Replacements in a nanobody against a glutaredoxin domain-containing protein

Target, a glutaredoxin domain-containing protein from Mycobacteriales: MTITLYTQPGCGGCIFAAKDLRRTGVPFTERNVRADEAAAETVQRLYQEHRDPGVVPETPVIVIDGQVFFGAVELHAYLRELGRESAA

Starting nanobody, numbered sequentially along its chain: QVQLQESGGGLVQPGGSLRLSCAASGFPFDLYAMSWVRQAPGEGREWVSSIDFIGRPTYYADSVKGRFTIARDNVKNTLYLLMDSLKSDDTAVYYCARGDGGETRTSFDYWGQGTQVTVSS

In silico complex, binder last:
Amino acid sequence: MTITLYTQPGCGGCIFAAKDLRRTGVPFTERNVRADEAAAETVQRLYQEHRDPGVVPETPVIVIDGQVFFGAVELHAYLRELGRESAA
Amino acid sequence: QVQLQESGGGLVQPGGSLRLSCAASGFPFDLYAMSWVRQAPGEGREWVSSIDFIGRPTYYADSVKGRFTIARDNVKNTLYLLMDSLKSDDTAVYYCARGDGGETRTSFDYWGQGTQVTVSS
């Protein structure tokens, strides 16, 4: 499982997403879009590929094994699904 | 209210086996990394093993690697430690611990009361 979390300073949703990932015990990479131009370009590209035209890119963005999640709420729902599917 | 209840400890001869259980309630167990930590008499707490929220990956202290197996059942909300080839050095109180999002081996926010494992002839 490969997880990348795209963040920026002052992002409340990024704090929630990071906490959600940390408590699961799964390793992840954090990329700060204000400090890393390639990360910023990736977030812009992911929005262009997956969201309607004119939607302004926001953080957090989470990529898990090629799947893209926009915001902490989508991430939490997916983690809950994974936890329940791993039952048994 | 978070509850963690260890069981399965006891007296066993060297070379023997035990299975420890930790029943969890009061929180979404299937979202949390879980760990076993032990404390021998007169010593500090020693991390033993950790498991992520979906059962992979698993991690072990060098002192128990190859002899102990950590497992979880997210249907029953239960954490396990299968201990084989037990040695006198394994004598300790074993605690179930919930990860708090910090360092997996050292950062925990809830603990059980512990279960005593005693390895002697």

Every structure and every effect on binding described here comes from computation, not from experiment.

1. Problem: Y32E replaces a CDR1 tyrosine resting on target Arg23, and G101D a CDR3 glycine grazing target Arg22 and Arg23. Is the mutant predicted to bind more strongly or more weakly than the starting baseline? Solution: Far more weakly. No reliable pose emerges, so contacts cannot explain the loss. Adding acids near these arginines is evidently not enough.

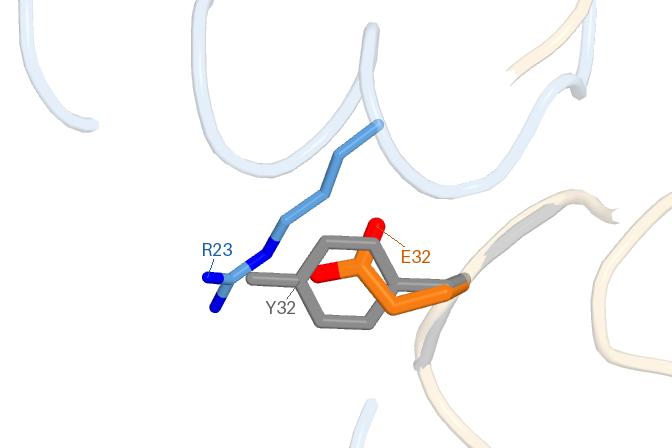
Y32E near target Arg23, overlaid on the baseline pose, with the old side chain gray, the new one orange and target residues blue. These views use one predicted model apiece and draw its polar contacts as dashes; the discussion ignores those that don't recur across predictions.

2. Problem: Y32D changes the same tyrosine on target Arg23, and Y59I a CDR2 tyrosine brushing target Pro27. Is the pair predicted to harm or help the complex? Solution: Neither; it is roughly neutral, and the baseline stays. Binder Asp32 forms a salt bridge with target Arg23, while Ile59 of the binder has no lasting contact. Binder Arg98 also comes near that arginine, so repulsion may offset the gain.

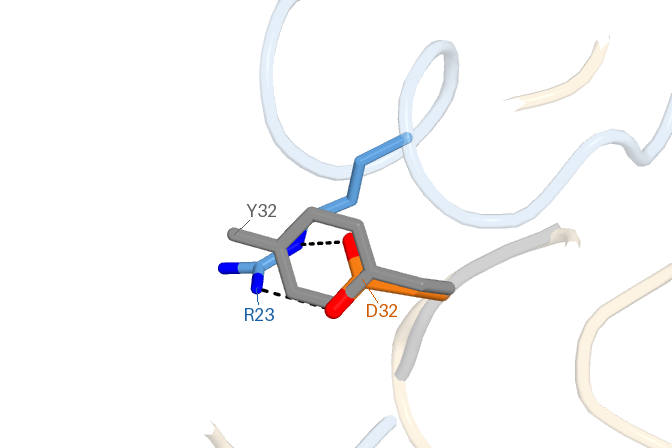
Y32D beside target Arg23.

3. Problem: L31Q replaces a CDR1 leucine lying against target Leu79 and Arg80, and Y59F removes the hydroxyl from the tyrosine near target Pro27. Judge the mutant: does predicted binding drop? Solution: Yes, it drops. The nanobody sits differently, with its Phe59 against target Met1, Thr24, Val26 and Leu82 and its Gln31 disengaged. Polar glutamine probably suits the target helix less well than leucine does.

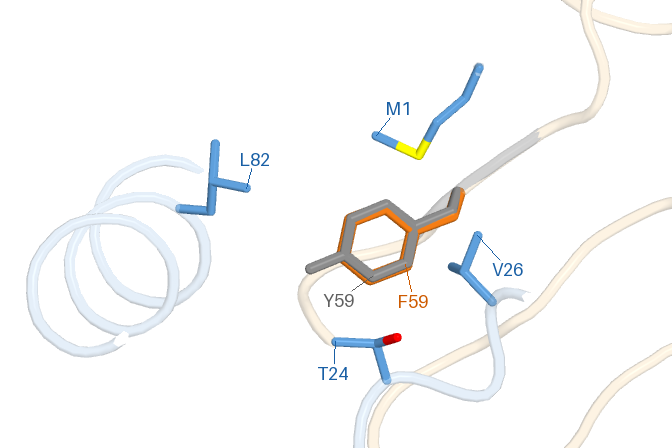
Y59F with target Met1, Thr24, Val26 and Leu82, the old binder overlaid on the new pose.

4. Problem: L31N and Y59W again replace the leucine on target Leu79 and Arg80 and the tyrosine near target Pro27. Can you tell whether they damage the modelled interface? Solution: Yes, binding likely suffers. In an altered pose, binder Trp59 meets target Met1, Thr24, Val26 and Leu79, and binder Asn31 finds no steady partner. Losing the leucine may let a hydrophobic ring at binder position 59 draw the nanobody into a poorer arrangement.

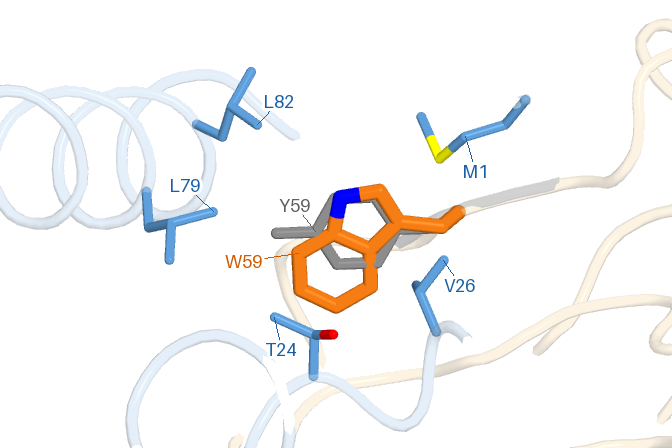
Y59W with target Met1, Thr24, Val26, Leu79 and Leu82, the old binder overlaid on the new pose.

5. Problem: Y32P replaces the tyrosine on target Arg23. F53L replaces a CDR2 phenylalanine that shares a backbone hydrogen bond with target Thr24 and nestles among Thr24, Val26, Leu79, Leu82 and Gly83. How does predicted binding stack up against the baseline? Solution: Far behind it, with no dependable pose. Leucine may underfill the ring's site, or proline may distort the binder backbone beside Ala33.

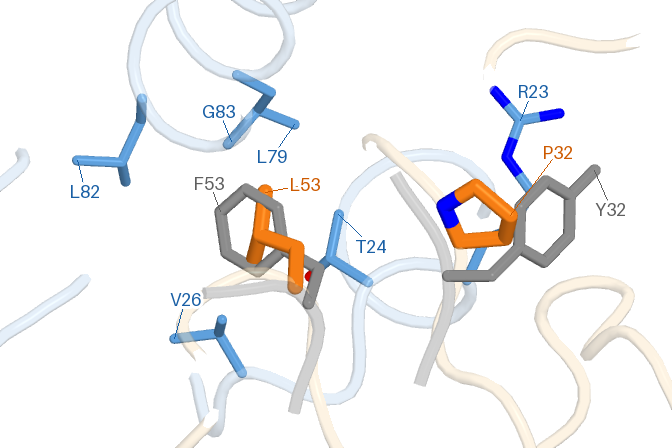
F53L and Y32P with target Arg23, Thr24, Val26, Leu79, Leu82 and Gly83.

6. Problem: A33M lengthens a CDR1 residue whose backbone hydrogen-bonds to that of target Arg23, and I54L reshapes a CDR2 residue touching target Leu82 and Ser86. Which better describes the prediction, a stronger binder or a weaker one? Solution: A stronger binder, which becomes the baseline. Binder Met33 keeps the backbone bond and reaches target Gly25, while binder Leu54 retains only target Leu82. The backbones of binder Gly101 and Gly102 now hydrogen-bond to target Arg22. Added packing and a better seated CDR3 may explain the gain, though neither replacement can claim it alone.

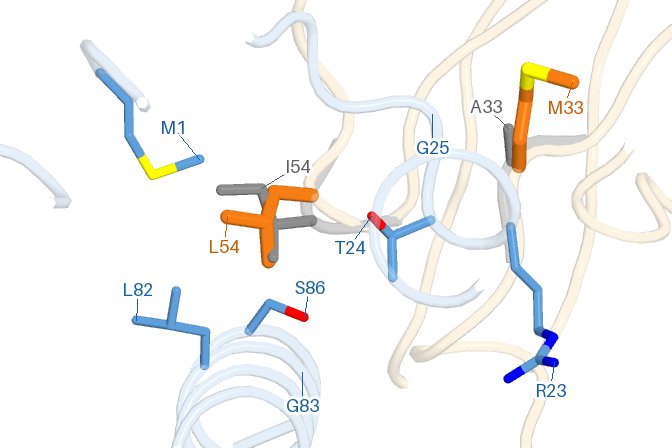
I54L and A33M with target residues including Arg23, Gly25, Leu82 and Ser86.

7. Problem: L31V shortens the leucine on target Leu79 and Arg80, and G101K replaces a glycine whose backbone bonds to target Arg22. Is the expected effect harmful or helpful? Solution: Very harmful. The mutant has no convincing pose. Valine may fall short of the helix, and lysine may be repelled by the target's arginines.

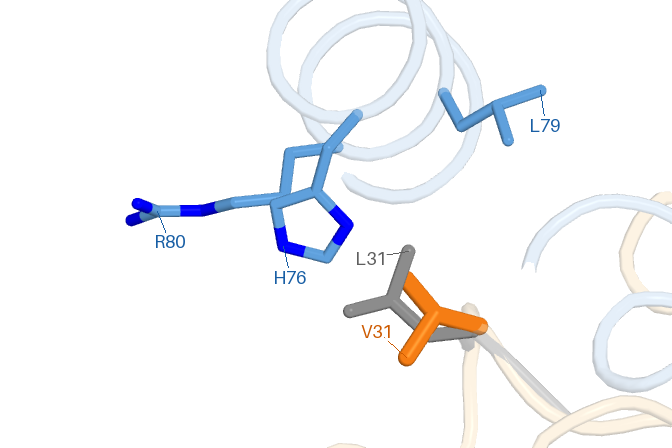
L31V with target His76, Leu79 and Arg80, overlaid on the baseline pose.

8. Problem: In CDR3, G99H replaces a glycine skimming target Arg23, and T104D a threonine with no persistent target contact. Judge this mutant: does computed binding drop? Solution: No, it climbs, and both replacements join the baseline. Binder His99 only grazes target Arg22 and Arg23, and binder Asp104 has no steady partner, so contacts do not explain the gain. Loop shape or longer-range attraction to the basic target helix might contribute.

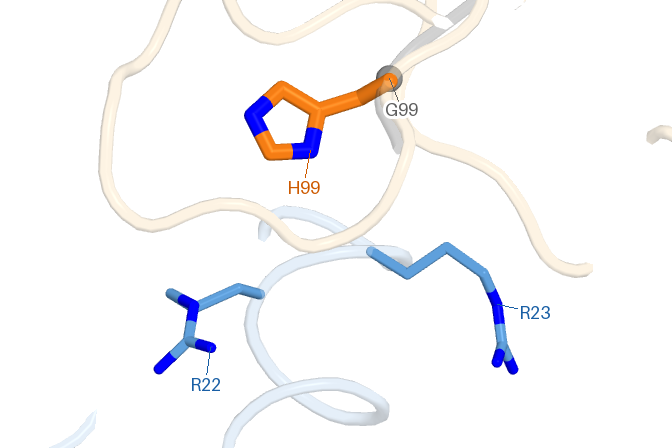
G99H beside target Arg22 and Arg23.

9. Problem: P57N replaces a CDR2 proline resting on target Pro27, and E103Q neutralizes a CDR3 glutamate lying against target Arg22. Would you expect damage to the interface? Solution: No, predicted binding benefits, and this mutant becomes the baseline. Binder Asn57 just brushes target Pro27, and binder Gln103 stays on target Arg22. Binder Tyr59 gains a hydrogen bond to the target Gly25 backbone, and binder Asp52 gains contact with target Val26. Removing the rigid proline may let CDR2 settle, but the replacements are not tested separately.

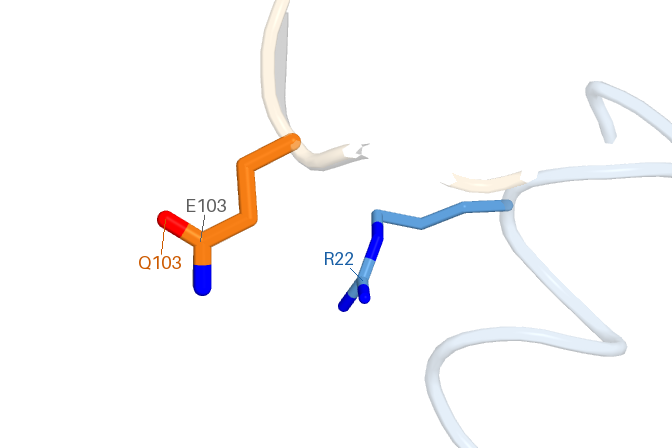
E103Q beside target Arg22.

10. Problem: D30G removes a CDR1 aspartate touching target Gly83, and H99N replaces the histidine at the edge of target Arg22 and Arg23. How does the mutant compare with the baseline on predicted binding? Solution: Far behind it. Binder Gly30 hardly reaches target Gly83, and binder Asn99 grazes target Arg23. These small contact changes do not account for so large a loss; removing a negative charge near target Arg80 and Arg84 might.

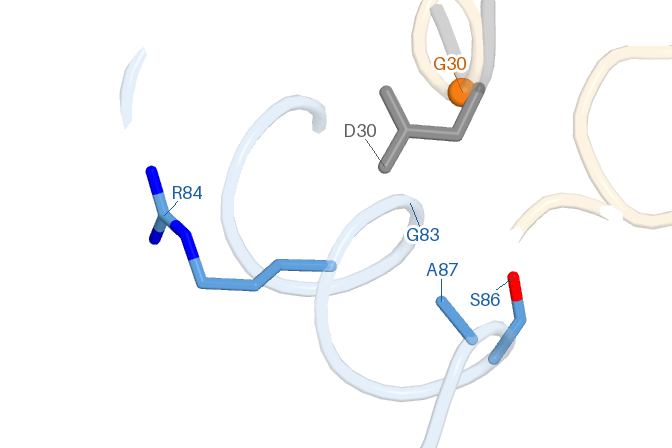
D30G with target Gly83, Arg84, Ser86 and Ala87.

11. Problem: D30L replaces the aspartate on target Gly83, and G102I a CDR3 glycine whose backbone bonds to target Arg22. Is the modelled binder stronger or weaker than the baseline? Solution: Much weaker. Binder Leu30 spreads over target Arg80, Gly83 and Arg84, but binder Ile102 loses the backbone bond. Binder Gln103 leaves target Arg22, and the CDR2 contacts gained in mutant 9 disappear. A branched side chain may unseat CDR3, and the missing acid may add to the cost.

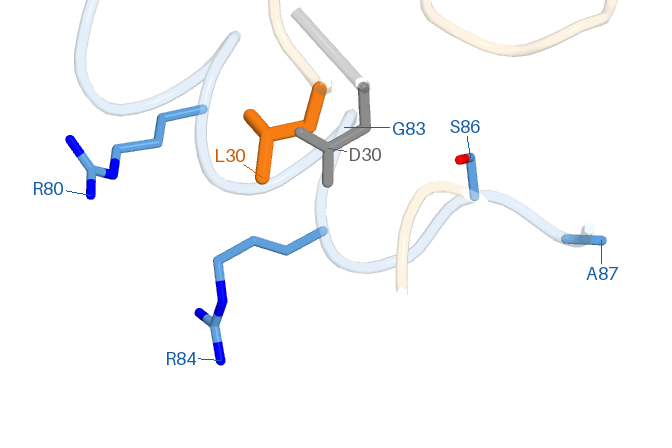
D30L with target Arg80, Gly83, Arg84, Ser86 and Ala87.

12. Problem: F53L replaces the ring lodged among target Thr24, Val26, Leu79, Leu82 and Gly83, and D100I a CDR3 aspartate lightly touching target Lys19 and Arg23. Are they predicted to harm or help? Solution: To harm, severely. No pose is trustworthy. Both mutants carrying F53L end this way, which suggests that leucine cannot stand in for the ring, although each has another replacement.

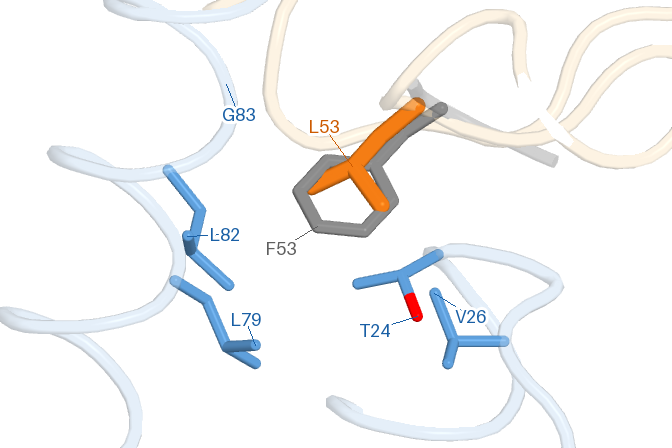
F53L with target Thr24, Val26, Leu79, Leu82 and Gly83.

13. Problem: P28Q replaces a CDR1 proline with no regular target contact, and D52N a CDR2 aspartate lying against target Gly25 and Val26. Judge the pair: does predicted binding drop? Solution: Yes, it drops. Binder Gln28 hydrogen-bonds to target Arg80, but binder Asn52 keeps only target Gly25, and binder Tyr59 loses its bond to that glycine. A looser hold on the target loop may outweigh the new bond.

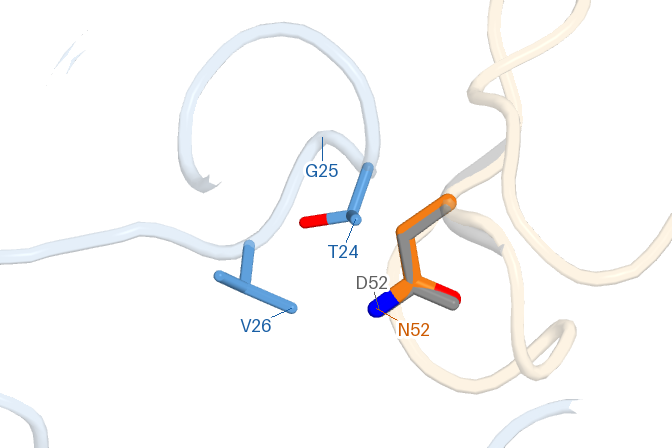
D52N with target Thr24, Gly25 and Val26.

14. Problem: F53N replaces the ring between target Val26 and the helix bearing Leu79 and Leu82, and G102W a glycine bonded to target Arg22. Can you say whether the modelled interface is damaged? Solution: Yes, binding likely suffers greatly. No clear pose is found. Asparagine probably serves the hydrophobic site poorly, and tryptophan may crowd the spot where the CDR3 backbone approaches the target.

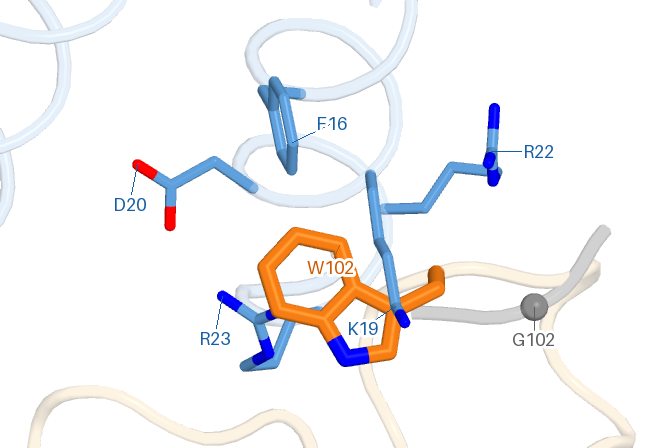
G102W with target Phe16, Lys19, Asp20, Arg22 and Arg23, overlaid on the baseline pose.

15. Problem: F53S replaces the same ring on target Val26, Leu79 and Leu82, and G101D the other glycine bonded to target Arg22. Where does predicted binding stand against the baseline? Solution: Far behind it, and the pose is unresolved. Serine offers little nonpolar surface. Aspartate and lysine at binder position 101 both accompany large losses, hinting that size or backbone freedom matters more there than charge.

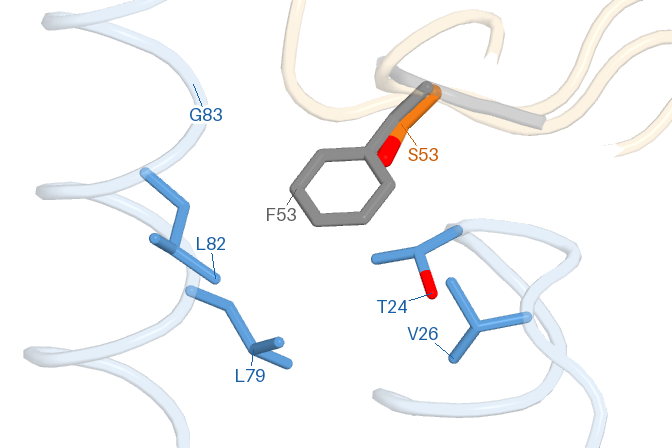
F53S with target Thr24, Val26, Leu79, Leu82 and Gly83, overlaid on the baseline pose.

16. Problem: M33Y replaces the methionine that bonds to the target Arg23 backbone and touches Gly25, while F53S again replaces the ring on target Val26, Leu79 and Leu82. Is a stronger or a weaker binder expected? Solution: A far weaker one, with no reliable placement. Loss of binder Phe53 may be reason enough, so this says little about tyrosine at position 33.

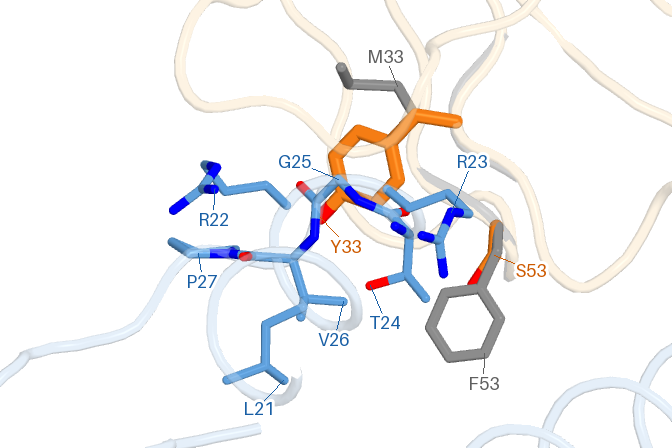
F53S and M33Y with target Leu21 through Pro27, overlaid on the baseline pose.

17. Problem: P28Y replaces the proline that lacks a steady target partner, and L54E the leucine resting on target Leu82. Is the computed effect harmful or helpful? Solution: Strongly harmful. Binder Tyr28 leans on target Arg80, while binder Glu54 touches target Ser86 instead of Leu82. A carboxylate probably suits this nonpolar spot poorly, whereas isoleucine and leucine both maintain the contact.

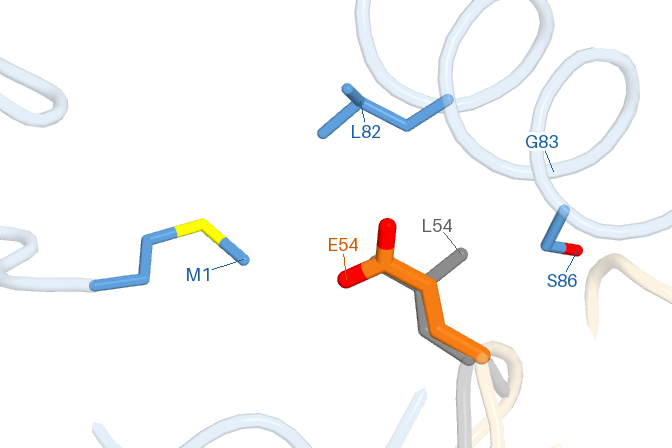
L54E with target Met1, Leu82, Gly83 and Ser86.

18. Problem: D30K reverses the charge of the aspartate on target Gly83, and G101S adds a small side chain to a glycine bonded to target Arg22. Judge the mutant: does modelled binding drop? Solution: Yes, steeply. Binder Ser101 keeps the backbone bond and touches target Lys19. Binder Lys30 lies on target Gly83 and Arg84, with its charge near Arg80 and Arg84. Binder Tyr59 loses its hydrogen bond, and framework Asn74 and Val75 leave target Ala87. Repulsion is a plausible cause, consistent with the losses whenever binder Asp30 is replaced.

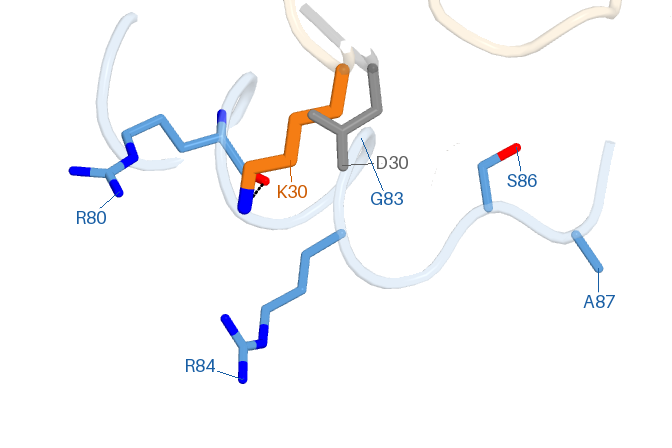
D30K with target Arg80, Gly83, Arg84, Ser86 and Ala87.

The best design overall is mutant 9, which carries A33M, I54L, P57N, G99H, E103Q and T104D and is predicted to bind far better than the start, with a confidently modelled interface.

Its sequence: QVQLQESGGGLVQPGGSLRLSCAASGFPFDLYMMSWVRQAPGEGREWVSSIDFLGRNTYYADSVKGRFTIARDNVKNTLYLLMDSLKSDDTAVYYCARHDGGQDRTSFDYWGQGTQVTVSS

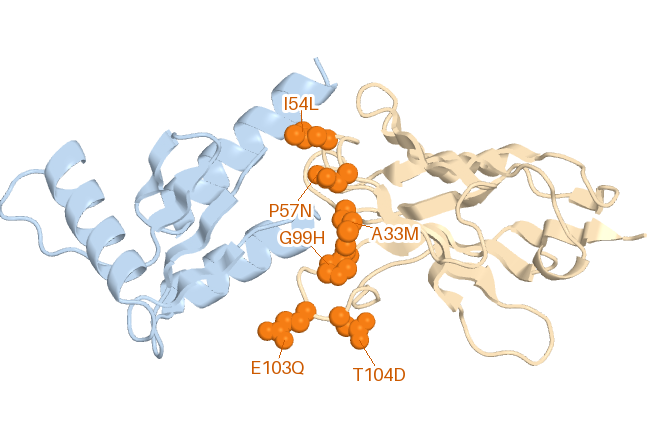
The whole final complex, with the target pale blue, the binder pale orange and side chains that differ from the start as orange spheres.

Because replacements come in pairs, preferences at single positions are inferences. The predictions favor a hydrophobic center on the binder: Phe53 between target Thr24, Val26 and the Leu79 to Gly83 helix, flanked by Leu31 and an aliphatic residue such as Leu54. They also favor an acid at binder position 30, near target Arg80 and Arg84, and glycines at binder positions 101 and 102, whose backbones bond to target Arg22 beside binder Gln103.

Along target Arg23 to Val26, the favored design uses backbone bonds from its Met33 and Phe53, packing from its Tyr32 and Asp52, and a hydrogen bond from its Tyr59. Aspartate also appears tolerable at binder position 32. Framework Asn74 and Val75 hold the end of the target helix at Ser86 and Ala87.

On the binder, the predictions argue against smaller or polar residues at 31 and 53, an acid at 54, loss of the acid at 30, and added bulk at 101 or 102. New contacts from position 28 or 59 do not appear to repay disturbing this arrangement.